# Nanobody substitutions against a Legionella short chain dehydrogenase

The target was a short chain dehydrogenase from Legionella.

Target sequence: MKSIAWITGAALGIGKEVALEMHRRGYQLILSDYNETALREVADATQADMIPFDVLDKHANKAAGEKILAKYGYVILCFLMQENMNRLT

Starting nanobody (numbered sequentially along the chain): QVQLQESGGGLVQAGGSLRLSCAASEHTDYIQAMGWFRQAPGKEREFVAAISNYGGSTYYADSVKGRFTISRDNAKRTQYLQMSSLKPEDTAVYYCAAQDFLRRPEDEDYYDYWGQGTQVTVSS

All structures and binding effects described here were computed predictions, not measurements.

## Trial 1

Tyr30Thr, Ser57Asn and Leu102Asn were predicted to weaken binding relative to the starting design. Binder Leu102, in CDR3, had rested against target Glu36, Met50 and Pro52, with a backbone hydrogen bond to Met50. Tyr30 (CDR1) had contacted target Lys67, and Ser57 (CDR2) had hydrogen-bonded to Glu36. The variant could not be placed reliably, but polar asparagine may have been a poor partner for methionine and proline.

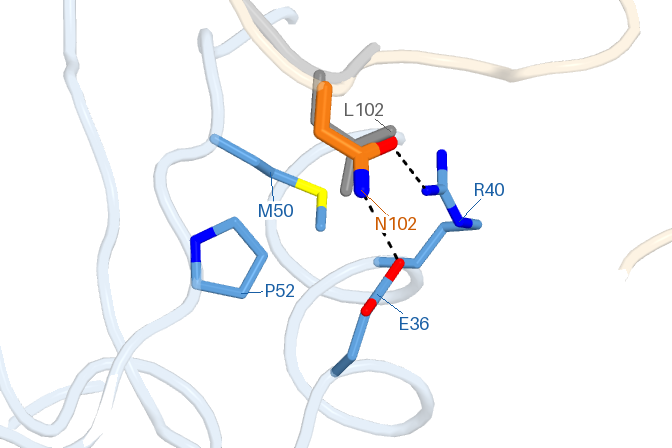
Leu102Asn is shown near target Glu36, Met50 and Pro52, with the old side chain gray, the new one orange and target residues blue. Only one of the repeated predictions is pictured each time, with dashes for its possible hydrogen bonds; the text goes by what most predictions agree on, which may be fewer bonds.

## Trial 2

Tyr30Trp, Tyr54Asn and Arg103Met gave a large predicted loss. Binder Tyr54, in CDR2, had lain against target Pro52 and Phe53, while Arg103 had formed a salt bridge with target Asp49 and a hydrogen bond to the Gln47 backbone. The new pose was uncertain, though asparagine offered no ring and methionine no charge to maintain those interactions.

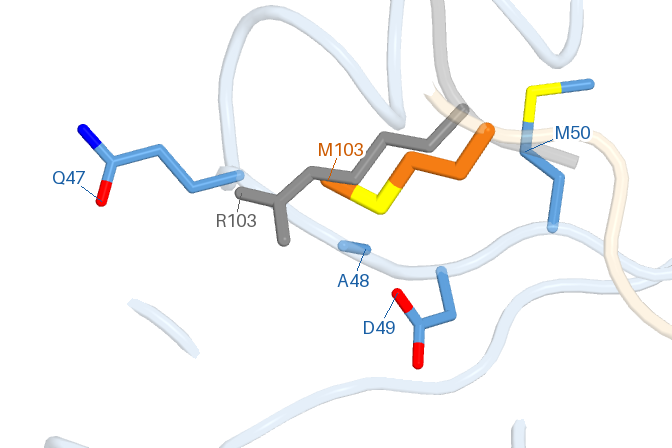
Arg103Met is shown with target Gln47, Ala48, Asp49 and Met50.

## Trial 3

Tyr30Glu, Ser52Asn and Tyr54Ser were predicted to diminish binding sharply. No dependable binding mode emerged. Serine at binder position 54 probably left target Pro52 and Phe53 uncovered, and the longer Asn52 may have disturbed the hydrogen bond that Ser52 had made to target Glu36.

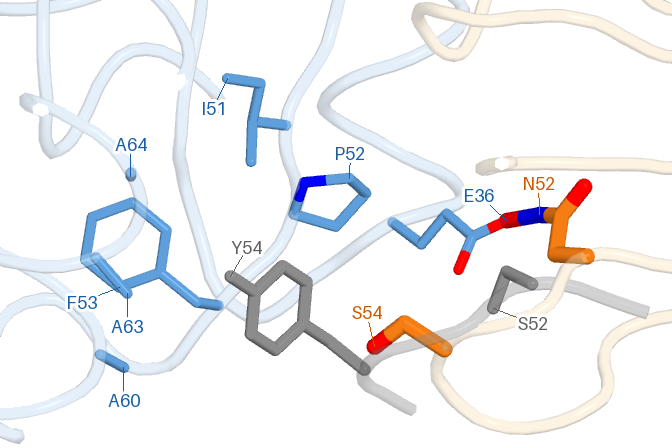
Tyr54Ser and Ser52Asn are shown with target Glu36, Pro52 and Phe53.

## Trial 4

With Tyr30Arg, Phe101Glu and Arg103Leu, the complex was predicted to be destabilized. Binder Phe101 had nestled among target Ile30, Asp49, Ile51, Lys67, Ile68 and Lys71. Although the variant's placement was unclear, burying a carboxylate among isoleucines would likely have been costly, and Leu103 could not pair with Asp49.

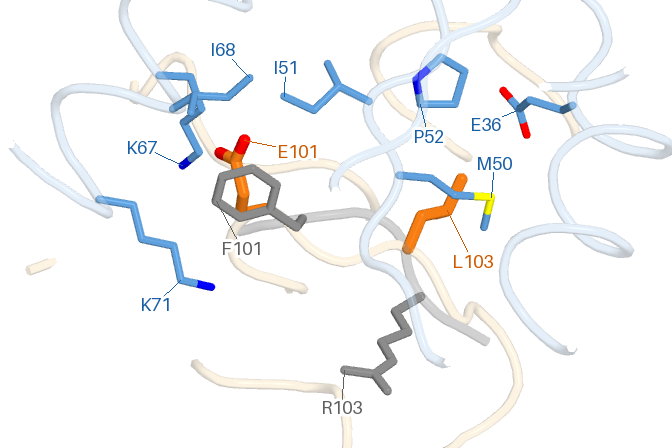
Phe101Glu and Arg103Leu are overlaid on the earlier pose, near target Ile51, Lys67, Ile68 and Lys71.

## Trial 5

Tyr30Phe, Tyr54Arg and Asp100Tyr produced a substantial predicted loss. Binder Asp100 had formed a salt bridge with target Lys67, which tyrosine could not preserve, and Arg54 replaced a ring beside target Pro52 and Phe53 with a flexible, charged chain. Without a trustworthy pose, the cause remained open.

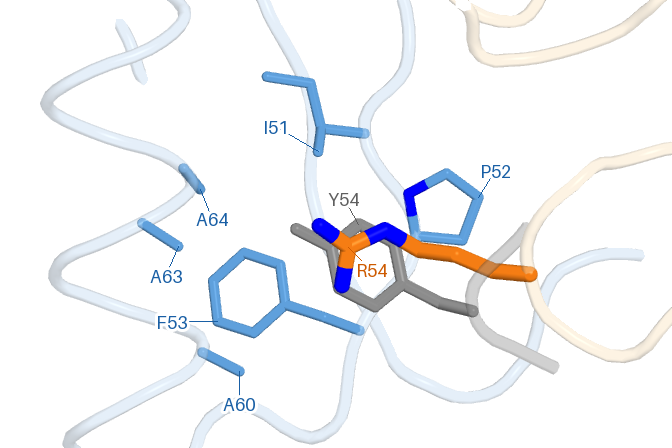
Tyr54Arg is shown with target Ile51, Pro52 and Phe53.

## Trial 6

Gln32Ile, Phe101Trp and Arg104Glu were predicted to weaken binding greatly. Binder Gln32 had touched target Ile51, and Arg104 had paired with target Asp44. The new arrangement was unresolved, but the charge reversal may have repelled Asp44, and tryptophan may have been too large for the space Phe101 had filled.

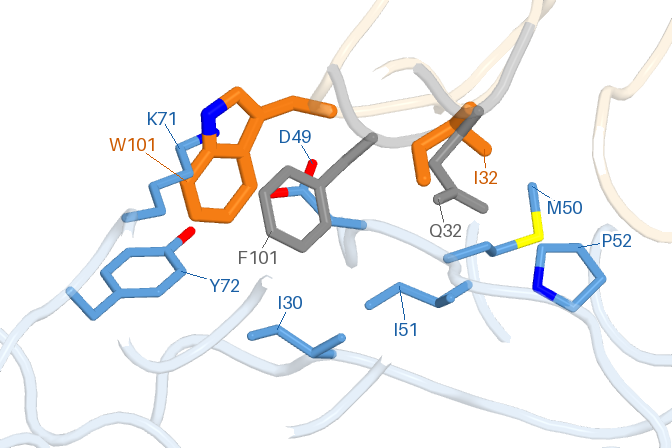
Phe101Trp and Gln32Ile are superimposed on the earlier pose, with target Ile30, Ile51 and Lys71.

## Trial 7

Ser52Asp, Ser57Asp and Leu102Trp were predicted to destabilize the complex severely. Both binder serines had hydrogen-bonded to target Glu36, so aspartates would probably have crowded negative charge around that carboxylate. Trp102 added bulk nearby, although no credible pose was available to confirm a clash.

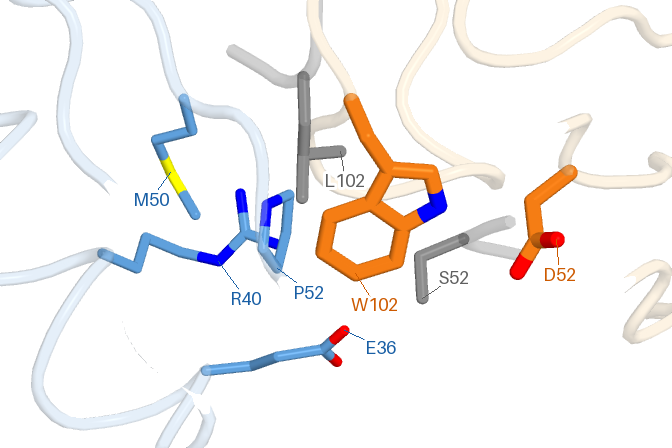
Leu102Trp and Ser52Asp are shown with target Glu36, Met50 and Pro52.

## Trial 8

Gln32Val, Leu102Gly and Arg103Trp led to a large predicted loss. The variant's contacts could not be established. Glycine removed the binder side chain that had covered target Met50 and Pro52 and may have loosened CDR3, while Trp103 lacked the charge to pair with target Asp49.

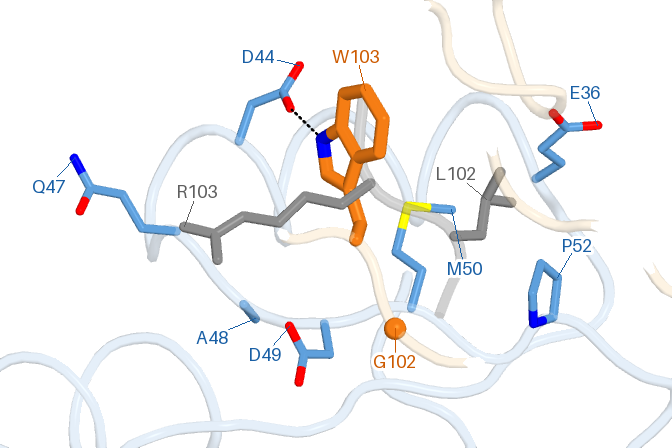
Arg103Trp and Leu102Gly are shown with target Asp49, Met50 and Pro52.

## Trial 9

Tyr54Phe, Gly55Phe and Tyr59Leu were predicted to diminish binding markedly. Binder Gly55 had only grazed target Glu36, whereas Tyr59 had hydrogen-bonded to it, which leucine could not do. Position 54 stayed aromatic, so the other substitutions, including new bulk at a loop glycine, were plausible causes, but the pose was too uncertain to tell.

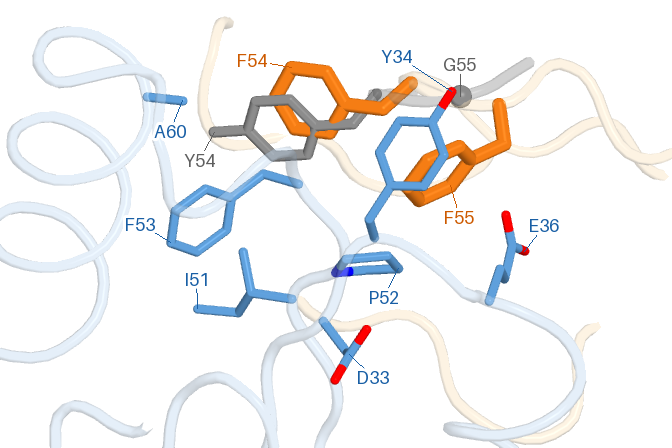
Tyr54Phe and Gly55Phe are shown with target Tyr34, Glu36, Pro52 and Phe53.

## Trial 10

Tyr30His, Leu102Tyr and Glu106Asp gave a steep predicted loss. Binder Glu106 had formed a salt bridge with target Arg40, which the shorter aspartate may have struggled to reach. Tyrosine may also have overfilled the leucine site beside target Met50. Neither idea could be checked against a reliable structure.

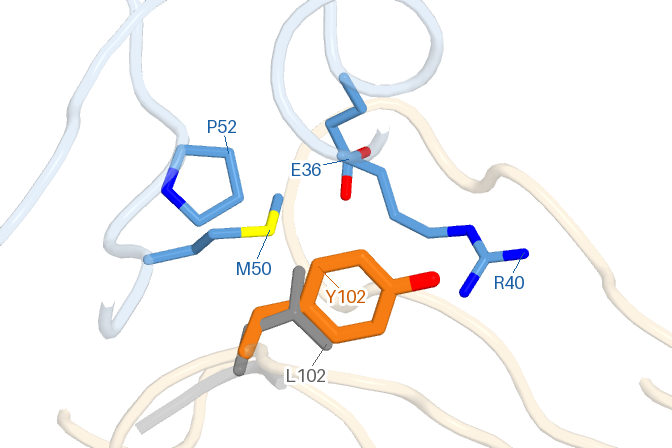
Leu102Tyr is shown with target Glu36, Arg40, Met50 and Pro52.

## Trial 11

Gly55Glu, Phe101Leu and Arg104Lys were predicted to weaken binding substantially, and the binder's placement was unsettled. Glu55 probably brought a like charge toward target Glu36, and leucine may have underfilled the Phe101 site. Lys104 retained a positive charge for target Asp44, though with different hydrogen-bonding geometry.

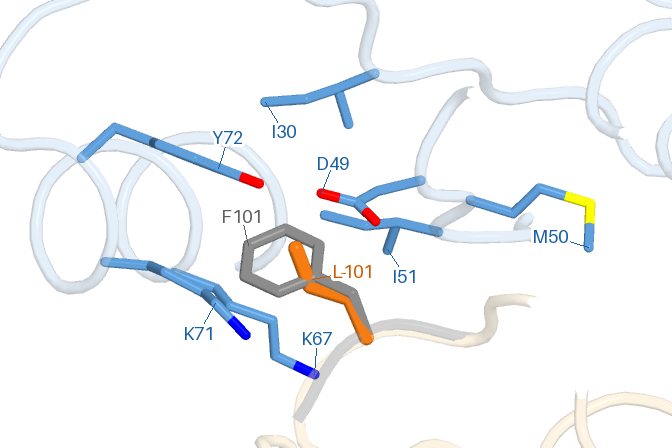
Phe101Leu is shown with target Ile30, Ile51, Lys67 and Lys71.

## Trial 12

Tyr54Trp, Ser57Tyr and Asp100Trp were predicted to boost binding greatly. Binder Trp54 kept the contacts with target Pro52 and Phe53, extended to Tyr34 and Asp54, and hydrogen-bonded to the Tyr34 backbone. Tyr57 exchanged the serine's hydrogen bond for packing against target Glu36 and Thr37. Trp100 gave up the salt bridge with target Lys67 but retained its own backbone hydrogen bond to that residue and lay along Lys67 and Lys71, whose long carbon chains can support a ring.

Elsewhere, binder Gln32 reached target Lys67, Phe101 gained target Tyr72 but lost Ile30, and Tyr59 lost its bond to Glu36. Broader aromatic coverage apparently outweighed the lost polar interactions, although no single substitution could be credited. All were carried forward into the current lead.

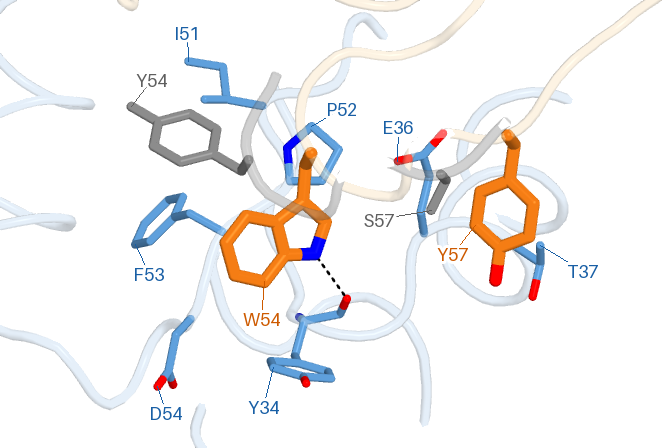
Tyr54Trp and Ser57Tyr are shown with target Tyr34, Glu36, Thr37, Pro52 and Phe53.

## Trial 13

Against the current lead, Trp54Glu, Trp100Asp and Phe101Tyr gave a large predicted loss. No convincing pose was found. Both tryptophan surfaces were gone, binder Glu54 may have repelled target Asp54, and Tyr101 would have brought a hydroxyl into largely nonpolar surroundings.

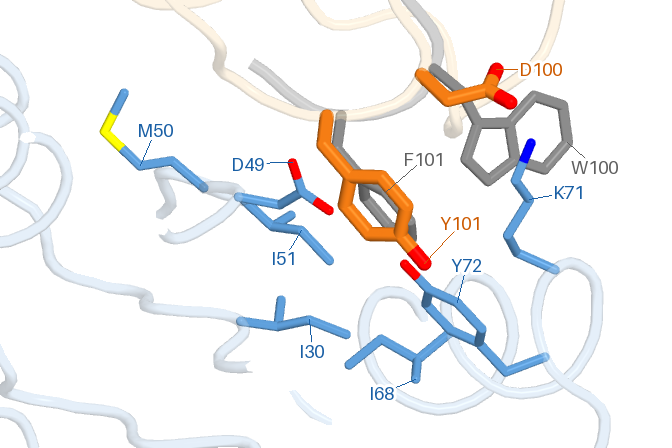
Phe101Tyr and Trp100Asp are overlaid on the earlier pose, with target Ile51, Ile68, Lys71 and Tyr72.

## Trial 14

Tyr30Arg, Ile31Tyr and Tyr57Phe were predicted to strengthen binding. Binder Arg30 kept the backbone hydrogen bond to target Lys67, and Tyr31 made no persistent contact where isoleucine had brushed that lysine. Phe57 rested against target Glu36 and Thr37 as tyrosine had, suggesting that the hydroxyl was dispensable.

Trp100 gained a hydrogen bond to the Lys67 backbone, but the contacts otherwise explained little of the improvement. Arg30 had also appeared in the predicted loss of trial 4, so it did not ensure a gain. This variant became the current lead.

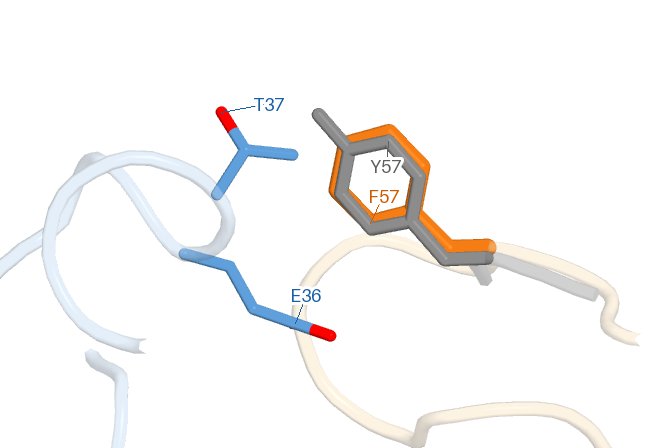
Tyr57Phe is shown with target Glu36 and Thr37.

## Trial 15

Trp54Ser, Phe57Thr and Trp100Asp were predicted to destabilize the complex strongly. Binder Ser54 touched only target Pro52, Thr57 scarcely reached Glu36, and Asp100 kept just its backbone bond to Lys67, without the original salt bridge. Binder Tyr59 regained its hydrogen bond to Glu36, but Gly55 lost a backbone bond to that residue and Gln32 lost contact with Lys67. The result supported the joint importance of the aromatic side chains.

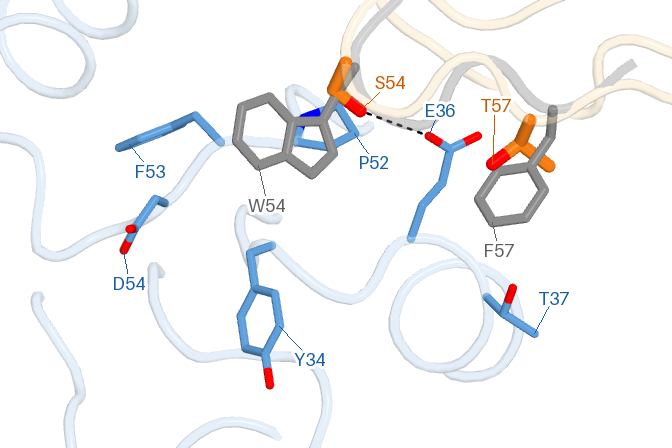
Trp54Ser and Phe57Thr are shown with target Tyr34, Glu36, Thr37 and Pro52.

## Trial 16

Arg30Val, Gln32Leu and Leu102Glu brought a large predicted loss. Binder Glu102 retained contact with target Met50 and Pro52 and gained a salt bridge with Arg40, but it sat close to the negative Glu36. Val30 traded its backbone bond for packing against target Ala63 and Lys67, while Leu32 lost Ile51 and only skimmed Lys67.

Binder Tyr31 and Tyr59 gained hydrogen bonds, but Trp54 exchanged target Tyr34 for Ala60, and Gly55 lost its bond to Glu36. Charge repulsion and the altered CDR2 contacts may have outweighed the new interactions.

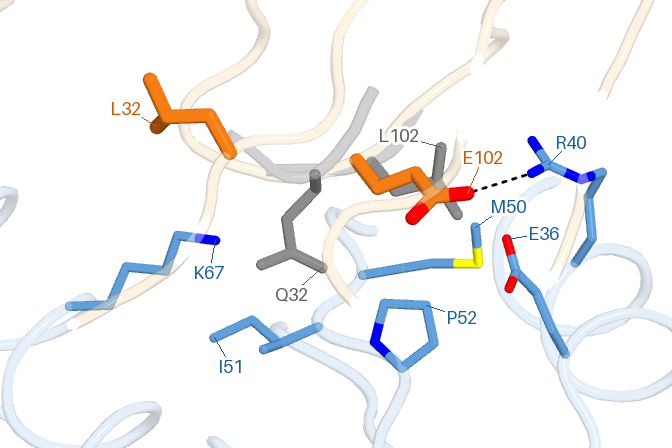
Leu102Glu and Gln32Leu are shown with target Glu36, Arg40, Ile51 and Lys67.

## Trial 17

Trp54Tyr, Leu102Tyr and Arg104Asp were predicted to diminish binding considerably. The pose was indeterminate, but binder Tyr54 had not reached target Tyr34 in the starting design, and Asp104 would have faced target Asp44 with a like charge. Tyr102 again may have been too bulky.

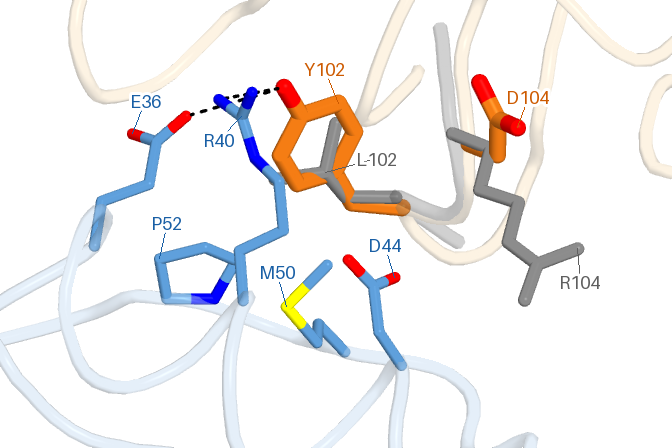
Leu102Tyr and Arg104Asp are shown with target Glu36, Asp44, Met50 and Pro52.

## Trial 18

Phe101Leu, Leu102Trp and Arg104Lys resulted in a heavy predicted loss, with no well-defined binding mode. Each had appeared in an earlier unfavorable variant. Shrinking binder residue 101 while enlarging 102 probably spoiled the fit along target Met50, Ile51 and Pro52, despite preserving hydrophobic character.

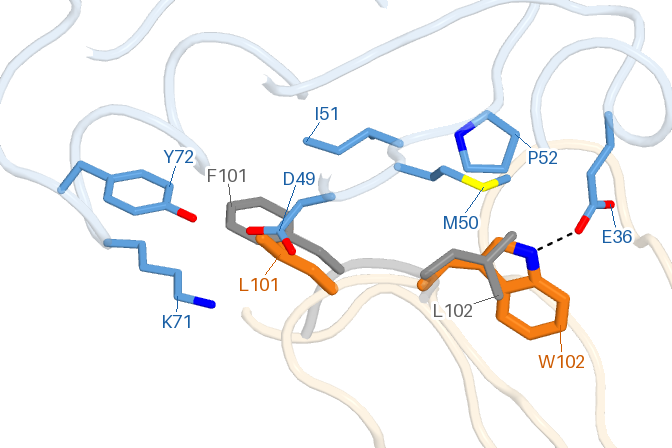
Phe101Leu and Leu102Trp are shown with target Met50, Ile51, Pro52 and Lys71.

## Trial 19

Ser52Tyr, Gly55Ile and Trp100Phe were predicted to weaken binding sharply. Binder Ser52 and Gly55 had both hydrogen-bonded to target Glu36, and larger residues may have obstructed that close approach. Phe100 lacked the indole NH that could bond to the target's Lys67 backbone. The variant's actual contacts remained uncertain.

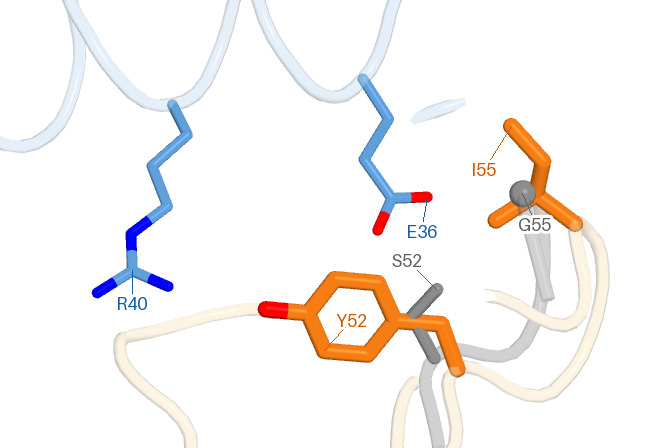
Gly55Ile and Ser52Tyr are superimposed on the earlier pose, with target Glu36 and Arg40.

## Final design

The best design came from trial 14 and carried Tyr30Arg, Ile31Tyr, Tyr54Trp, Ser57Phe and Asp100Trp relative to the start. It showed a large predicted gain overall, and its interface was modelled with confidence.

Final sequence: QVQLQESGGGLVQAGGSLRLSCAASEHTDRYQAMGWFRQAPGKEREFVAAISNWGGFTYYADSVKGRFTISRDNAKRTQYLQMSSLKPEDTAVYYCAAQWFLRRPEDEDYYDYWGQGTQVTVSS

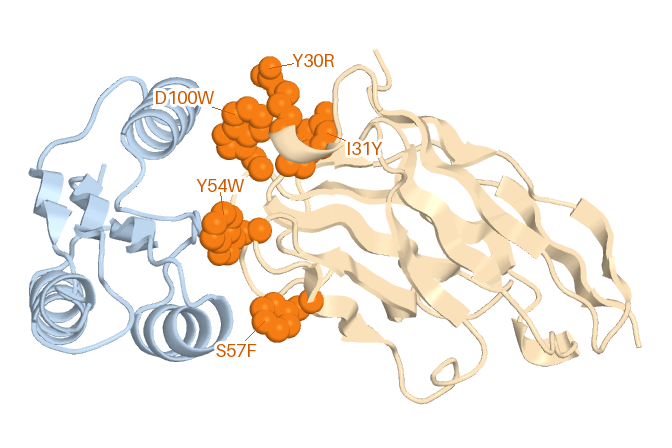
The final complex is shown with the target pale blue, the binder pale orange and the side chains that differ from the start as orange spheres.

## What the predictions favored

Because substitutions were always combined, the preferences at individual positions were inferred. The predictions favored a CDR3 core with Phe101 among target Ile30, Ile51 and Ile68, and Leu102 against target Met50 and Pro52, with its backbone bonded to Met50. Complementary charges followed, with binder Arg103, Arg104 and Glu106 pairing with target Asp49, Asp44 and Arg40, respectively.

Around this core, they favored tryptophan at binder position 54 over target Tyr34, Pro52 and Phe53, an aromatic ring at 57 against Glu36 and Thr37, and tryptophan at 100 along Lys67 and Lys71. Both tryptophans supplied a hydrogen bond to the target backbone as well as a broad surface. Small residues, binder Ser52 and Gly55, suited the approach to Glu36. In CDR1, Gln32 lay against target Ile51 and Lys67, while position 30 contributed through its backbone.

The predictions disfavored acidic side chains near target Glu36 or Asp44, added bulk at binder positions 52 and 55, and small residues in place of the aromatic rings. Every variant that altered Phe101, Leu102, Arg103, Arg104 or Glu106 gave a predicted loss, even when the replacement was chemically similar.